Student: The target is tritrans,polycis-undecaprenyl-diphosphate synthase (geranylgeranyl-diphosphate specific) from Candidatus Lokiarchaeota, possibly just one domain of it.

Target sequence: MLPIEKINSIDQLKEEYGDKLPVHLGIILDGNRRWIKRQGIRDTFKGHLVGYNTLKKMIYSSYDCGIKYLSVYALSTDNVAKRSEKEINYLFQLLLKGIEEVFEEPLTFEKEVKIQVFGRIEDLSQEFQEKIKKIQDSTKKHNKYYLNMCIIYDGQEEIVDAVKKIIRKGIPPEKISKEIIKQNLYTHNIPEADYIIRTGMEDGARISGFLLWDSSYAEFRFRNELWPDYNEKMLIEDLKEYIRRNRRKGK

Starting minibinder, 64 residues: MLTKEERKKRREKRSKKNEKKFKKFWKKQEKKAKKKGFSDDSIEFIRDHLFNFLVLLDVAQDLQ

Here is the predicted structure of the unmutated complex.
């Protein structure tokens, strides 16, 4: 087994330390718009494309090293609260159109990835809810990789929704436990998060309501780097740090 | 059954095709958004989150 200091590729990381990696990795990507402004890029689409390709590469690298569960903070309720209803409705209208025009229809996902959407989807148009249900249903039997998209998501609201489910089920107070709460979260069918990486955190350390219940015992990595500057070398460094932290805790 | 290298090459080819379609799609929609009175800030917000959603679906199709 190579010393952790000598690991410098995803293949080495998987081969030498695969069973020490996080099972569930959370990603809070931040800094795309700041990066574009700082670069002075006139073509802002081209600028966002850098962050787009970064996300694709990081997801591939994470699965390639054996991480089974990925959760991505795609749109928080705080983001929504800061925006007009017109902006939010237009975003989701464009998402529906983009799915049809950019990807081949019908959307098909082979037997490798389970797609889940966590958030208050019921607040969105029925057309969008039906599209999400169709995507989730088409992959619901997949179990090799999990891709969890947090959309219109807030961890406090997730807990509120779980409490409402518990009450509607008639579960008496004396039977309520951490296990019962977990069973009623959006995340009931995935393990708690082991590691959360956030970029673009230049002045503090915040998770902004991401996976509130599931992150209670997670390790956190906050990076100043803006999302488009993130890369596979940094991912390897962050995963090595996760392993080092667990070693210091006798894991 | 595809090899690891063949899967990677297939992913890259599909990704570039989708990127070209997305650029064409966004160019059209950005123009419409300006006509509807959306500010540059609103358009950047919409593009940022639209990219997040679409990339996740793009990757999910490629993890075959």
């Amino acid at each position: 087994m190579l010393p952790i200091e000598k690991i410098n590729s995803i293949d080495q990381l998987k081969e030498e330390y695969g069973d020490k990696l996080p099972v569930h990795l959370g990603i809070i990507l931040d800094g795309n718009r700041r990066w574009i402004k700082r670069q002075g890029i006139r073509d802002t689409f081209k600028g966002h494309l850098v962050g787009y390709n970064t996300l694709k590469k990081m997801i591939y690298s994470s699965y390639d090293c054996g991480i089974k569960y990925l959760s991505v903070y795609a749109l928080s309720t705080d983001n929504v609260a800061k925006r007009s209803e017109k902006e939010i409705n237009y975003l989701f209208q464009l998402l529906l159109k983009g799915i049809e025009e950019v990807f081949e229809e019908p959307l098909t996902f082979e037997k490798e990835v389970k797609i889940q959407v966590f958030g208050r989807i019921e607040d969105l148009s029925q057309e969008f809810q039906e599209k999400i249900k169709k995507i989730q249903d088409s992959t619901k039997k997949h179990n090799k990789y999990y891709l969890n998209m947090c959309i219109i998501y807030d961890g406090q609201e997730e807990i509120v929704d779980a409490v409402k489910k518990i009450i509607r089920k008639g579960i008496p107070p004396e039977k309520i436990s951490k296990e019962i709460i977990k069973q009623n979260l959006y995340t009931h069918n995935i393990p708690e998060a082991d590691y959360i990486i956030r970029t673009g955190m230049e002045d503090g350390a915040r998770i902004s309501g991401f996976l509130l219940w599931d992150s209670s015992y997670a390790e956190f990595r906050f990076r100043n780097e803006l999302w488009p500057d993130y890369n596979e070398k940094m991912l390897i460094e962050d995963l090595k740090e996760y392993i080092r932290r667990n070693r210091r805790k006798g894991k | 059954m595809l090899t690891k290298e063949e899967r990677k090459k297939r992913r890259e080819k599909r990704s570039k095709k989708n990127e070209k379609k997305f650029k064409k799609f966004w160019k059209k929609q950005e123009k419409k958004a300006k006509k509807k009175g959306f500010s540059d800030d609103s358009i950047e917000f919409i593009r940022d989150h639209l990219f997040n959603f679409l990339v996740l679906l793009d990757v999910a199709q490629d993890l075959q």

How does the binder sit?

Tutor: It has two helices joined by a loop. The first lies along target Phe45, Tyr90 and Val102. The second runs from target Arg33 and His48, past Leu95 and Phe103, to Tyr60. Every structure and binding verdict here is computed, not measured. Each step edits the binder and is compared with the reference, the best design so far.

Student: The first step is Arg11Trp with Ser42His. Arg11 rests on target Tyr60, and Ser42 hydrogen-bonds to target Glu87. How is predicted binding affected?

Tutor: Negatively. Trp11 moves to target Lys56 and Lys57, while His42 keeps the Glu87 bond and adds target Arg83. Leaving Tyr60 may cost something, but either edit could be responsible.

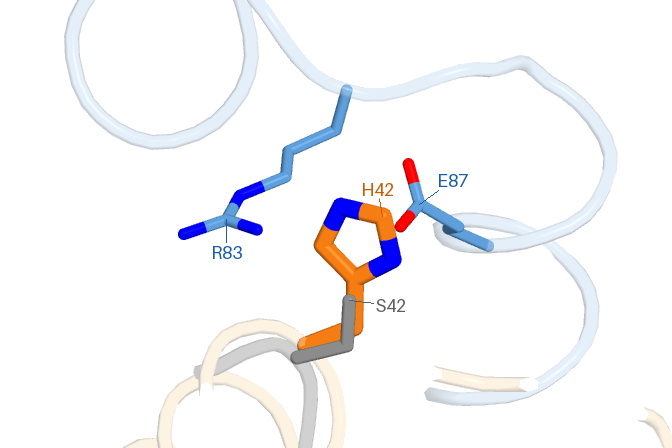
Ser42His beside target Arg83 and Glu87, with the old side chain gray, the new one orange and target residues blue. Only one of the repeated predictions is pictured each time, with dashes for its possible hydrogen bonds; the description keeps to bonds found in a majority of the models.

Student: Next come Leu54Asn and Val59Met. Leu54 touches target Leu95, Gly98 and Phe103, and Val59 touches target Lys56, Ile59 and Tyr60. Which ranks higher, variant or reference?

Tutor: The reference is predicted to bind far more strongly. Asn54 keeps only Phe103, and Met59 loses Lys56. A polar amide probably suits that greasy patch poorly, though methionine may contribute too.

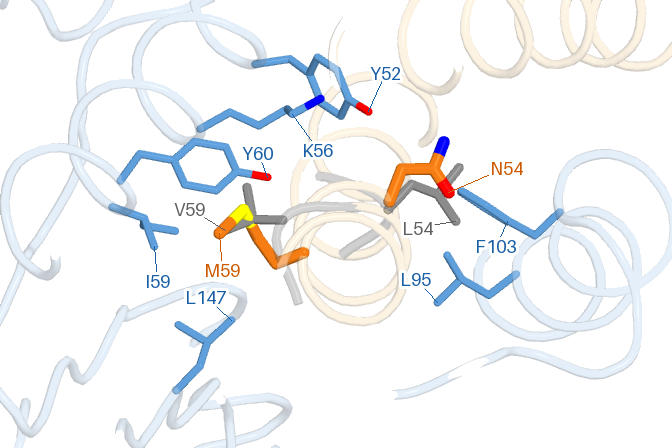
Leu54Asn and Val59Met with target Lys56, Ile59, Tyr60, Leu95 and Phe103.

Student: Lys4Arg and Lys28Tyr replace lysines that form salt bridges with target Asp11 and Glu101, respectively. Is the prediction better, worse or the same?

Tutor: About the same. Arg4 pairs instead with target Asp64 and Glu232, and Tyr28 finds no lasting partner. The original bridges seem dispensable, unless gains and losses cancel.

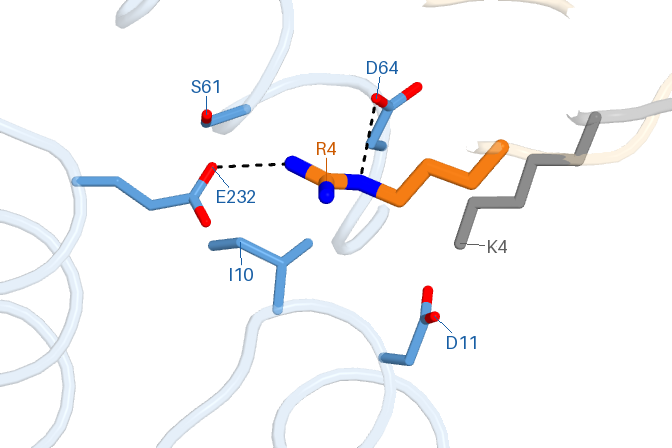
Lys4Arg, with the old binder overlaid on the new pose, near target Asp11, Ser61, Asp64 and Glu232.

Student: Glu44 forms a salt bridge with target Arg33, and Val55 sits against target Tyr52, Leu55 and Lys56. What do Glu44Lys and Val55Leu do to modelled binding?

Tutor: They weaken it greatly. Lys44 only grazes Arg33, binder Asp41 loses its own bridge to that arginine, and Leu55 lets go of Lys56. Charge repulsion and a poorer fit for leucine are both plausible.

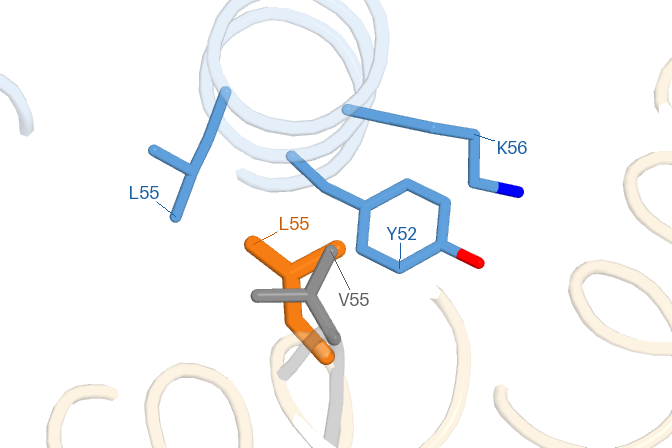
Val55Leu with target Tyr52, Leu55 and Lys56.

Student: Now Phe25Ile and Phe38Glu. Phe25 covers target Lys97, Gly98, Glu101 and Val102, and Phe38 lies on target Lys86, Glu87 and Tyr90. Which design should bind more strongly?

Tutor: The reference, by a wide predicted margin. Ile25 reaches only Glu101, and Glu38 has no stable contact. Broad, flat rings probably cover these surfaces in a way neither replacement can.

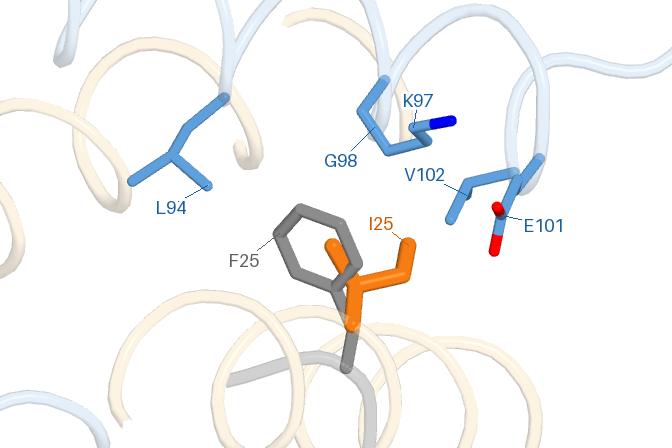
Phe25Ile with target Lys97, Gly98, Glu101 and Val102.

Student: Asp58 bonds to target Tyr52 and Lys56 and touches target Phe103, while Gln64 just brushes target Glu112. Are Asp58Phe and Gln64Asp computed to be better, worse or the same?

Tutor: Much the same. Phe58 gives up the polar bonds and lies against target Val102 and Phe103, perhaps an even trade. Asp64 sits near like-charged target Glu110.

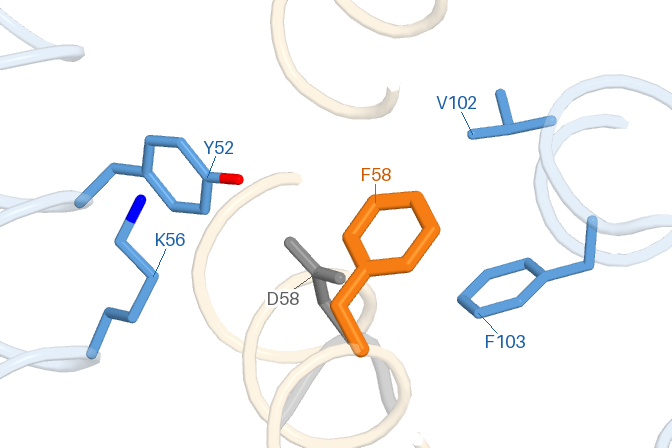
Asp58Phe with target Tyr52, Lys56, Val102 and Phe103.

Student: Take Phe38Gln with Arg47Asn. Phe38 has its contacts with target Lys86, Glu87 and Tyr90. Arg47 hydrogen-bonds to target Thr44 and His48 and leans on target Phe45. How does predicted binding respond?

Tutor: It falls. Gln38 retains only Tyr90, and Asn47 only His48. Asparagine seems too short to span arginine's partners, but the ring at 38 is gone as well.

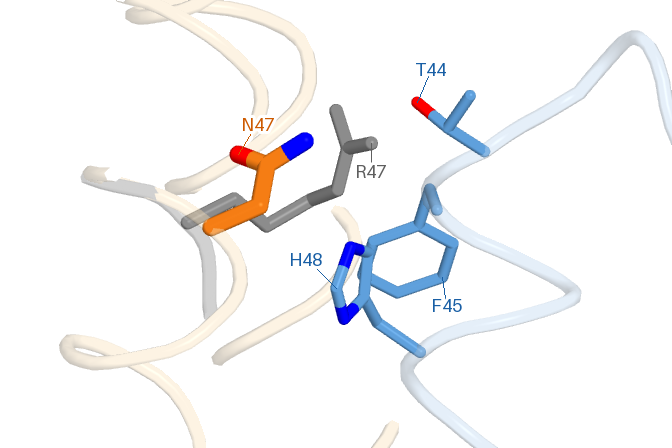
Arg47Asn with target Thr44, Phe45 and His48.

Student: Asp41 pairs with target Arg33 and Arg83, and Phe45 contacts target Arg83 and Ile88. How do Asp41Gln and Phe45Gln rank against the reference?

Tutor: The reference looks far stronger in the prediction. Gln41 holds nothing steadily, and Gln45 keeps only Arg83. Losing the charge between the arginines, the nonpolar ring, or both could explain it.

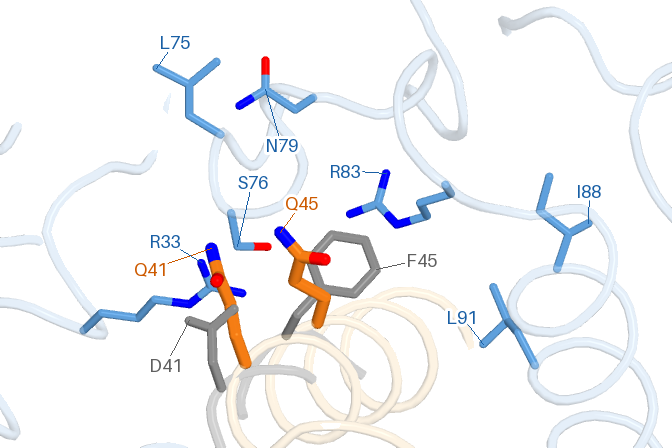
Asp41Gln and Phe45Gln with target Arg33, Arg83 and Ile88.

Student: Then Lys36Glu and Phe38Tyr. Lys36 makes a backbone hydrogen bond with target Lys86 and, like Phe38, rests on target Tyr90. Better, worse or the same?

Tutor: The same, as modelled. Glu36 hardly reaches either partner, while Tyr38 stays on Lys86 and Tyr90. Here an aromatic ring at 38 seems to suffice, and Lys36 appears to matter little.

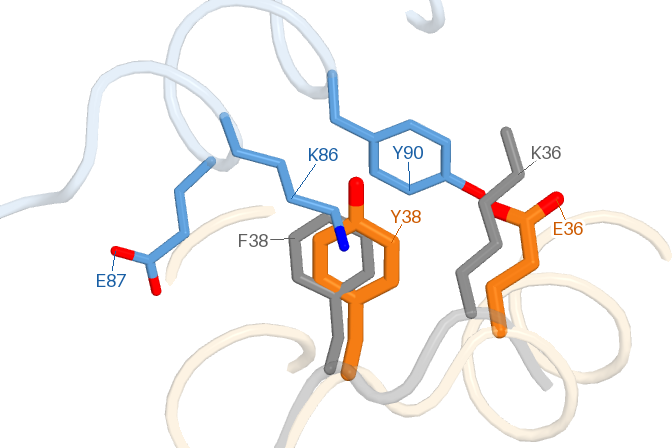
Lys36Glu and Phe38Tyr with target Lys86, Glu87 and Tyr90.

Student: Ser42His returns, with His49Trp. Ser42 bonds to target Glu87, and His49 touches target Leu75 and Leu91. What is the expected effect on binding?

Tutor: Negative. Both new residues keep those partners, so their contacts don't explain it. Both variants carrying His42 have lost ground, though neither isolates it.

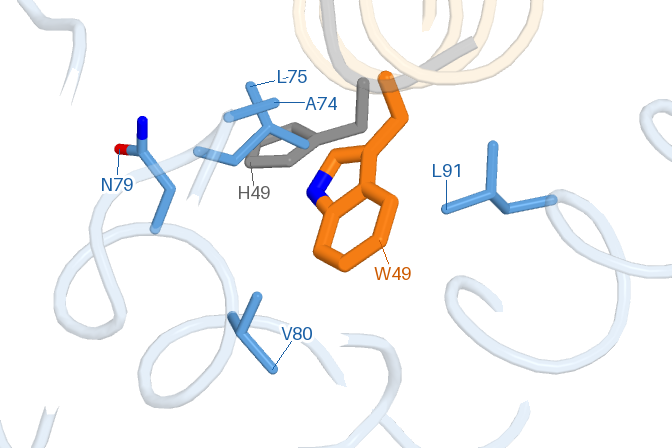
His49Trp with target Ala74, Leu75, Asn79 and Leu91.

Student: Phe22 touches target Tyr52 and Val102, and Val59 touches target Lys56, Ile59 and Tyr60. Which binds more strongly, the Phe22Trp and Val59Leu variant or the reference?

Tutor: The reference, according to the prediction. Trp22 spreads onto target Phe45, Gly98 and Phe103 but leaves Tyr52. Leu59 loses Lys56, as methionine does, so compact valine may fit best there.

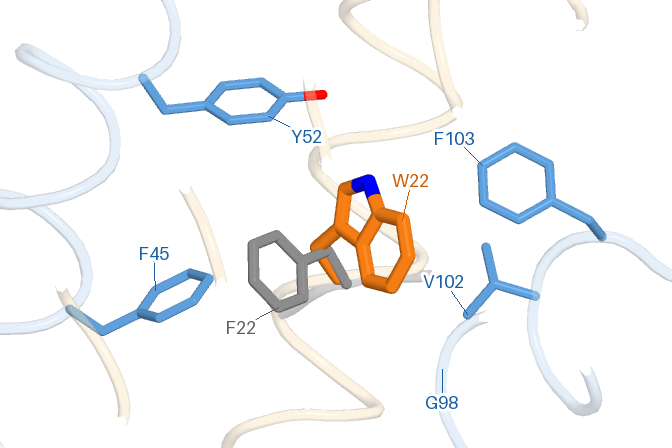
Phe22Trp with target Phe45, Tyr52, Gly98, Val102 and Phe103.

Student: At the tail are Leu63Tyr and Gln64Glu. Leu63 contacts target Tyr60, Tyr63 and Val113, and Gln64 skims target Glu112. Is this predicted to be better, worse or the same?

Tutor: Better, and it becomes the reference. Binder Tyr63 keeps leucine's partners, adds target Tyr145 and hydrogen-bonds to target Asp64. Binder Glu64 forms a salt bridge with target Lys111. Tyrosine seems to suit a site both aromatic and polar, and glutamate may reach where the shorter aspartate doesn't.

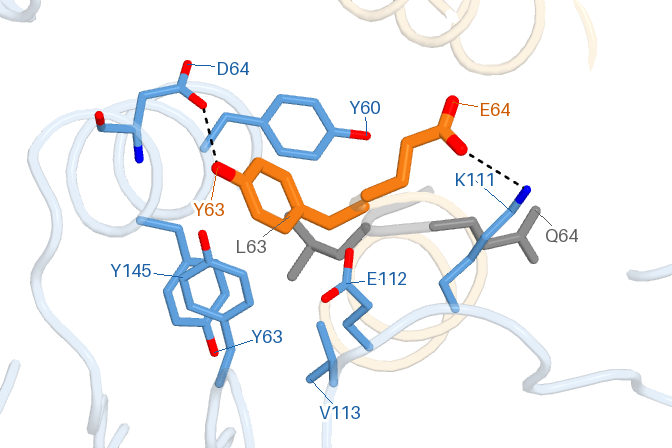
Leu63Tyr and Gln64Glu with target Tyr60, Tyr63, Asp64, Lys111, Val113 and Tyr145.

Student: In this reference, Glu44 only grazes target Arg33, Thr44 and His48. Gln61 bonds to the backbone of target Thr108 and touches target Phe109. How do Glu44Phe and Gln61Leu affect computed binding?

Tutor: Positively, so both carry forward. Phe44 settles against those same residues plus target Ile36, and Leu61 nestles among target Phe103, Leu107 and Phe109. Nonpolar packing probably outweighs the polar contacts given up, though the credit can't be divided.

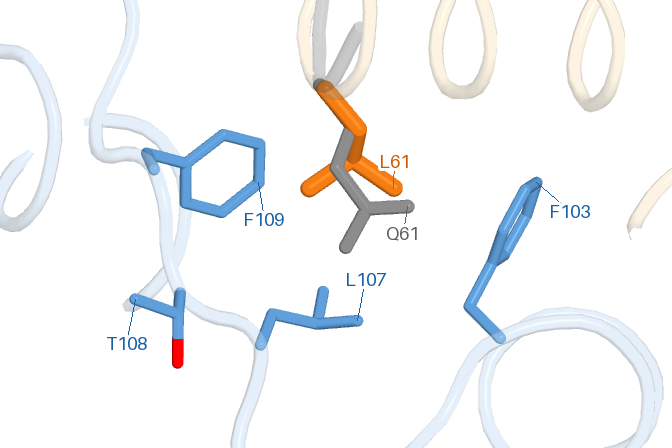
Gln61Leu with target Phe103, Leu107, Thr108 and Phe109.

Student: Next are Phe22Tyr and Phe53Ile. Phe22 lies on target Tyr52 and Val102, and Phe53 among target Leu95, Ile99, Ile132, Met149 and Ile151. Which design ranks higher?

Tutor: Neither; their predicted binding is equivalent. Tyr22 keeps Val102, and Ile53 keeps Leu95 and Ile151. Binder Leu54 picks up Leu95 and Ile99, perhaps compensating for the smaller side chain.

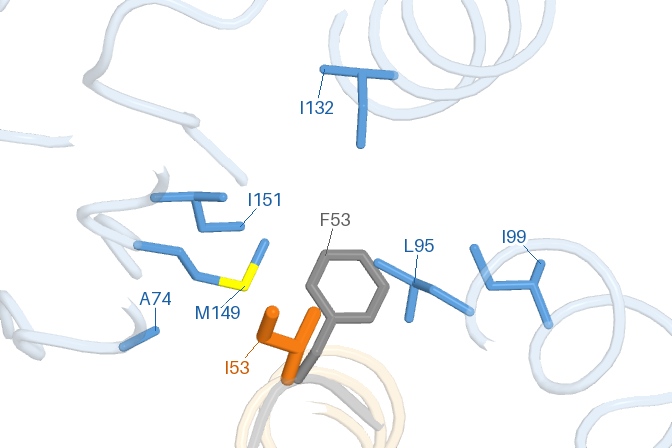
Phe53Ile with target Leu95, Ile99, Ile132, Met149 and Ile151.

Student: Arg14 sits near like-charged target Lys111, and Gln29 touches target Leu94. With Arg14Leu and Gln29Pro, is the prediction better, worse or the same?

Tutor: About the same. Leu14 scarcely meets target Lys56. Pro29 keeps Leu94 and gains a backbone hydrogen bond with target Tyr90. Proline usually strains a helix, but no net cost shows here.

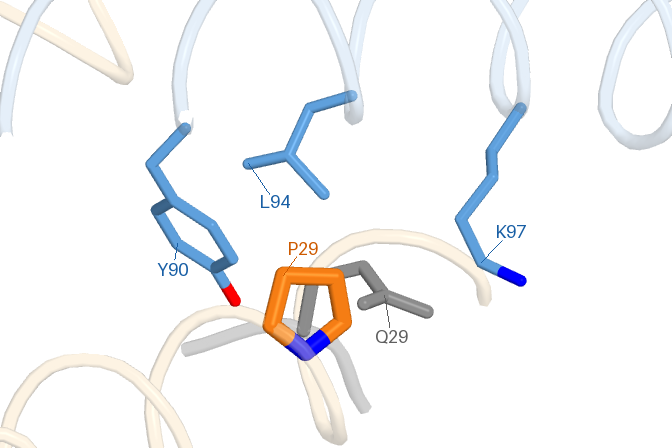
Gln29Pro with target Tyr90, Leu94 and Lys97.

Student: Phe25 covers target Lys97, Gly98, Glu101 and Val102, and Val55 meets target Tyr52, Leu55 and Lys56. How do Phe25Gln and Val55Ile affect modelled binding?

Tutor: Very negatively. Gln25 just brushes Glu101, while Ile55 keeps valine's partners. That points toward the missing ring, although both enlargements at 55 also accompany large drops.

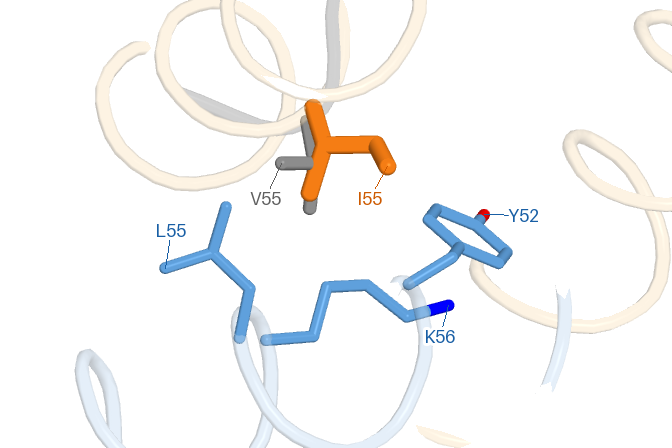
Val55Ile with target Tyr52, Leu55 and Lys56.

Student: Consider Ile46Tyr and Asp58Tyr. Ile46 touches target Tyr90 and Leu91, and Asp58 engages target Tyr52, Lys56 and Phe103. Which is stronger, variant or reference?

Tutor: The variant is predicted to be stronger, and becomes the reference. Tyr46 extends its coverage to target Glu87 and Leu94, while Tyr58 keeps only Phe103. Since a ring at 58 comes with no gain earlier, Tyr46 is the likelier contributor, but nothing isolates it.

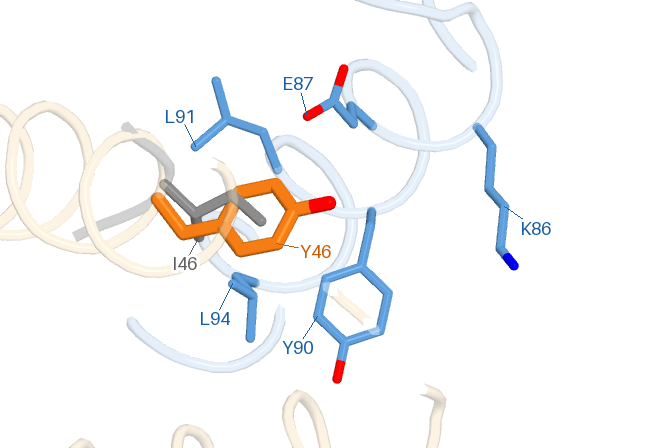
Ile46Tyr with target Glu87, Tyr90, Leu91 and Leu94.

Student: Phe38 lies on target Lys86, Glu87 and Tyr90, and Phe45 now lies on target Arg83 and Leu91. Are Phe38Tyr and Phe45Tyr expected to be better, worse or the same?

Tutor: Worse. Tyr38 holds only Tyr90, Tyr45 keeps its partners, and binder His49 loses a hydrogen bond to the backbone of target Ala74. Tyr38 is tolerated earlier, so the hydroxyl at 45 is suspect, although the surrounding design has changed.

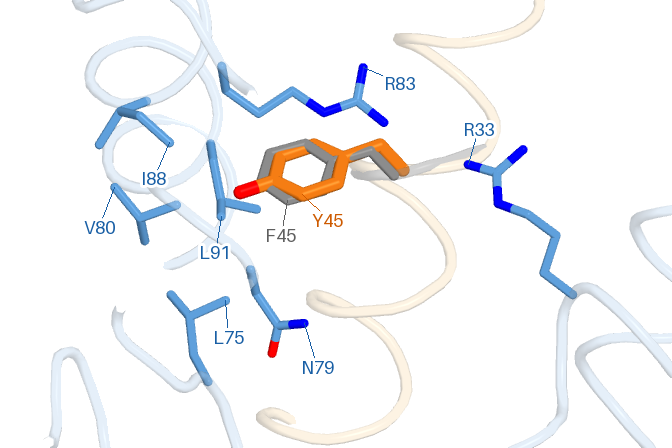
Phe45Tyr with target Leu75, Asn79, Arg83 and Leu91.

Student: Which design is best overall?

Tutor: The one carrying Glu44Phe, Ile46Tyr, Asp58Tyr, Gln61Leu, Leu63Tyr and Gln64Glu. It is predicted to bind far better than the start, with a confidently modelled interface.

Final sequence: MLTKEERKKRREKRSKKNEKKFKKFWKKQEKKAKKKGFSDDSIFFYRDHLFNFLVLLYVALDYE

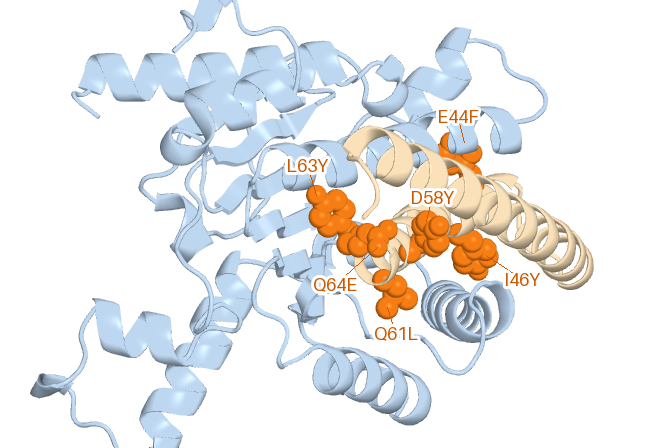
The final complex, with the target pale blue, the binder pale orange and side chains that differ from the start as orange spheres.

Student: So what does this target want from a binder?

Tutor: Edits come in pairs, so single positions remain inferences. The predictions favor a largely nonpolar second helix: binder Leu54 and Leu61 against target Phe103, a hydrophobic residue at 53, and small valines at 55 and 59 beside target Lys56. They favor rings at binder 25, over target Gly98 and Val102; at 38 and 46, against target Tyr90; at 44, by target Ile36; and at 45, on target Arg83.

Polar anchors complete the fit: binder Asp41 between target Arg33 and Arg83, binder Arg47 on target Thr44 and His48, and a Tyr63 and Glu64 tail reaching target Asp64 and Lys111. Binder positions 4, 14, 28, 29 and 36 look tolerant.

The predictions argue against removing the rings at 25 and 38, putting polar groups at 45 or 54, placing lysine beside target Arg33, and adding bulk at 42, 55 or 59.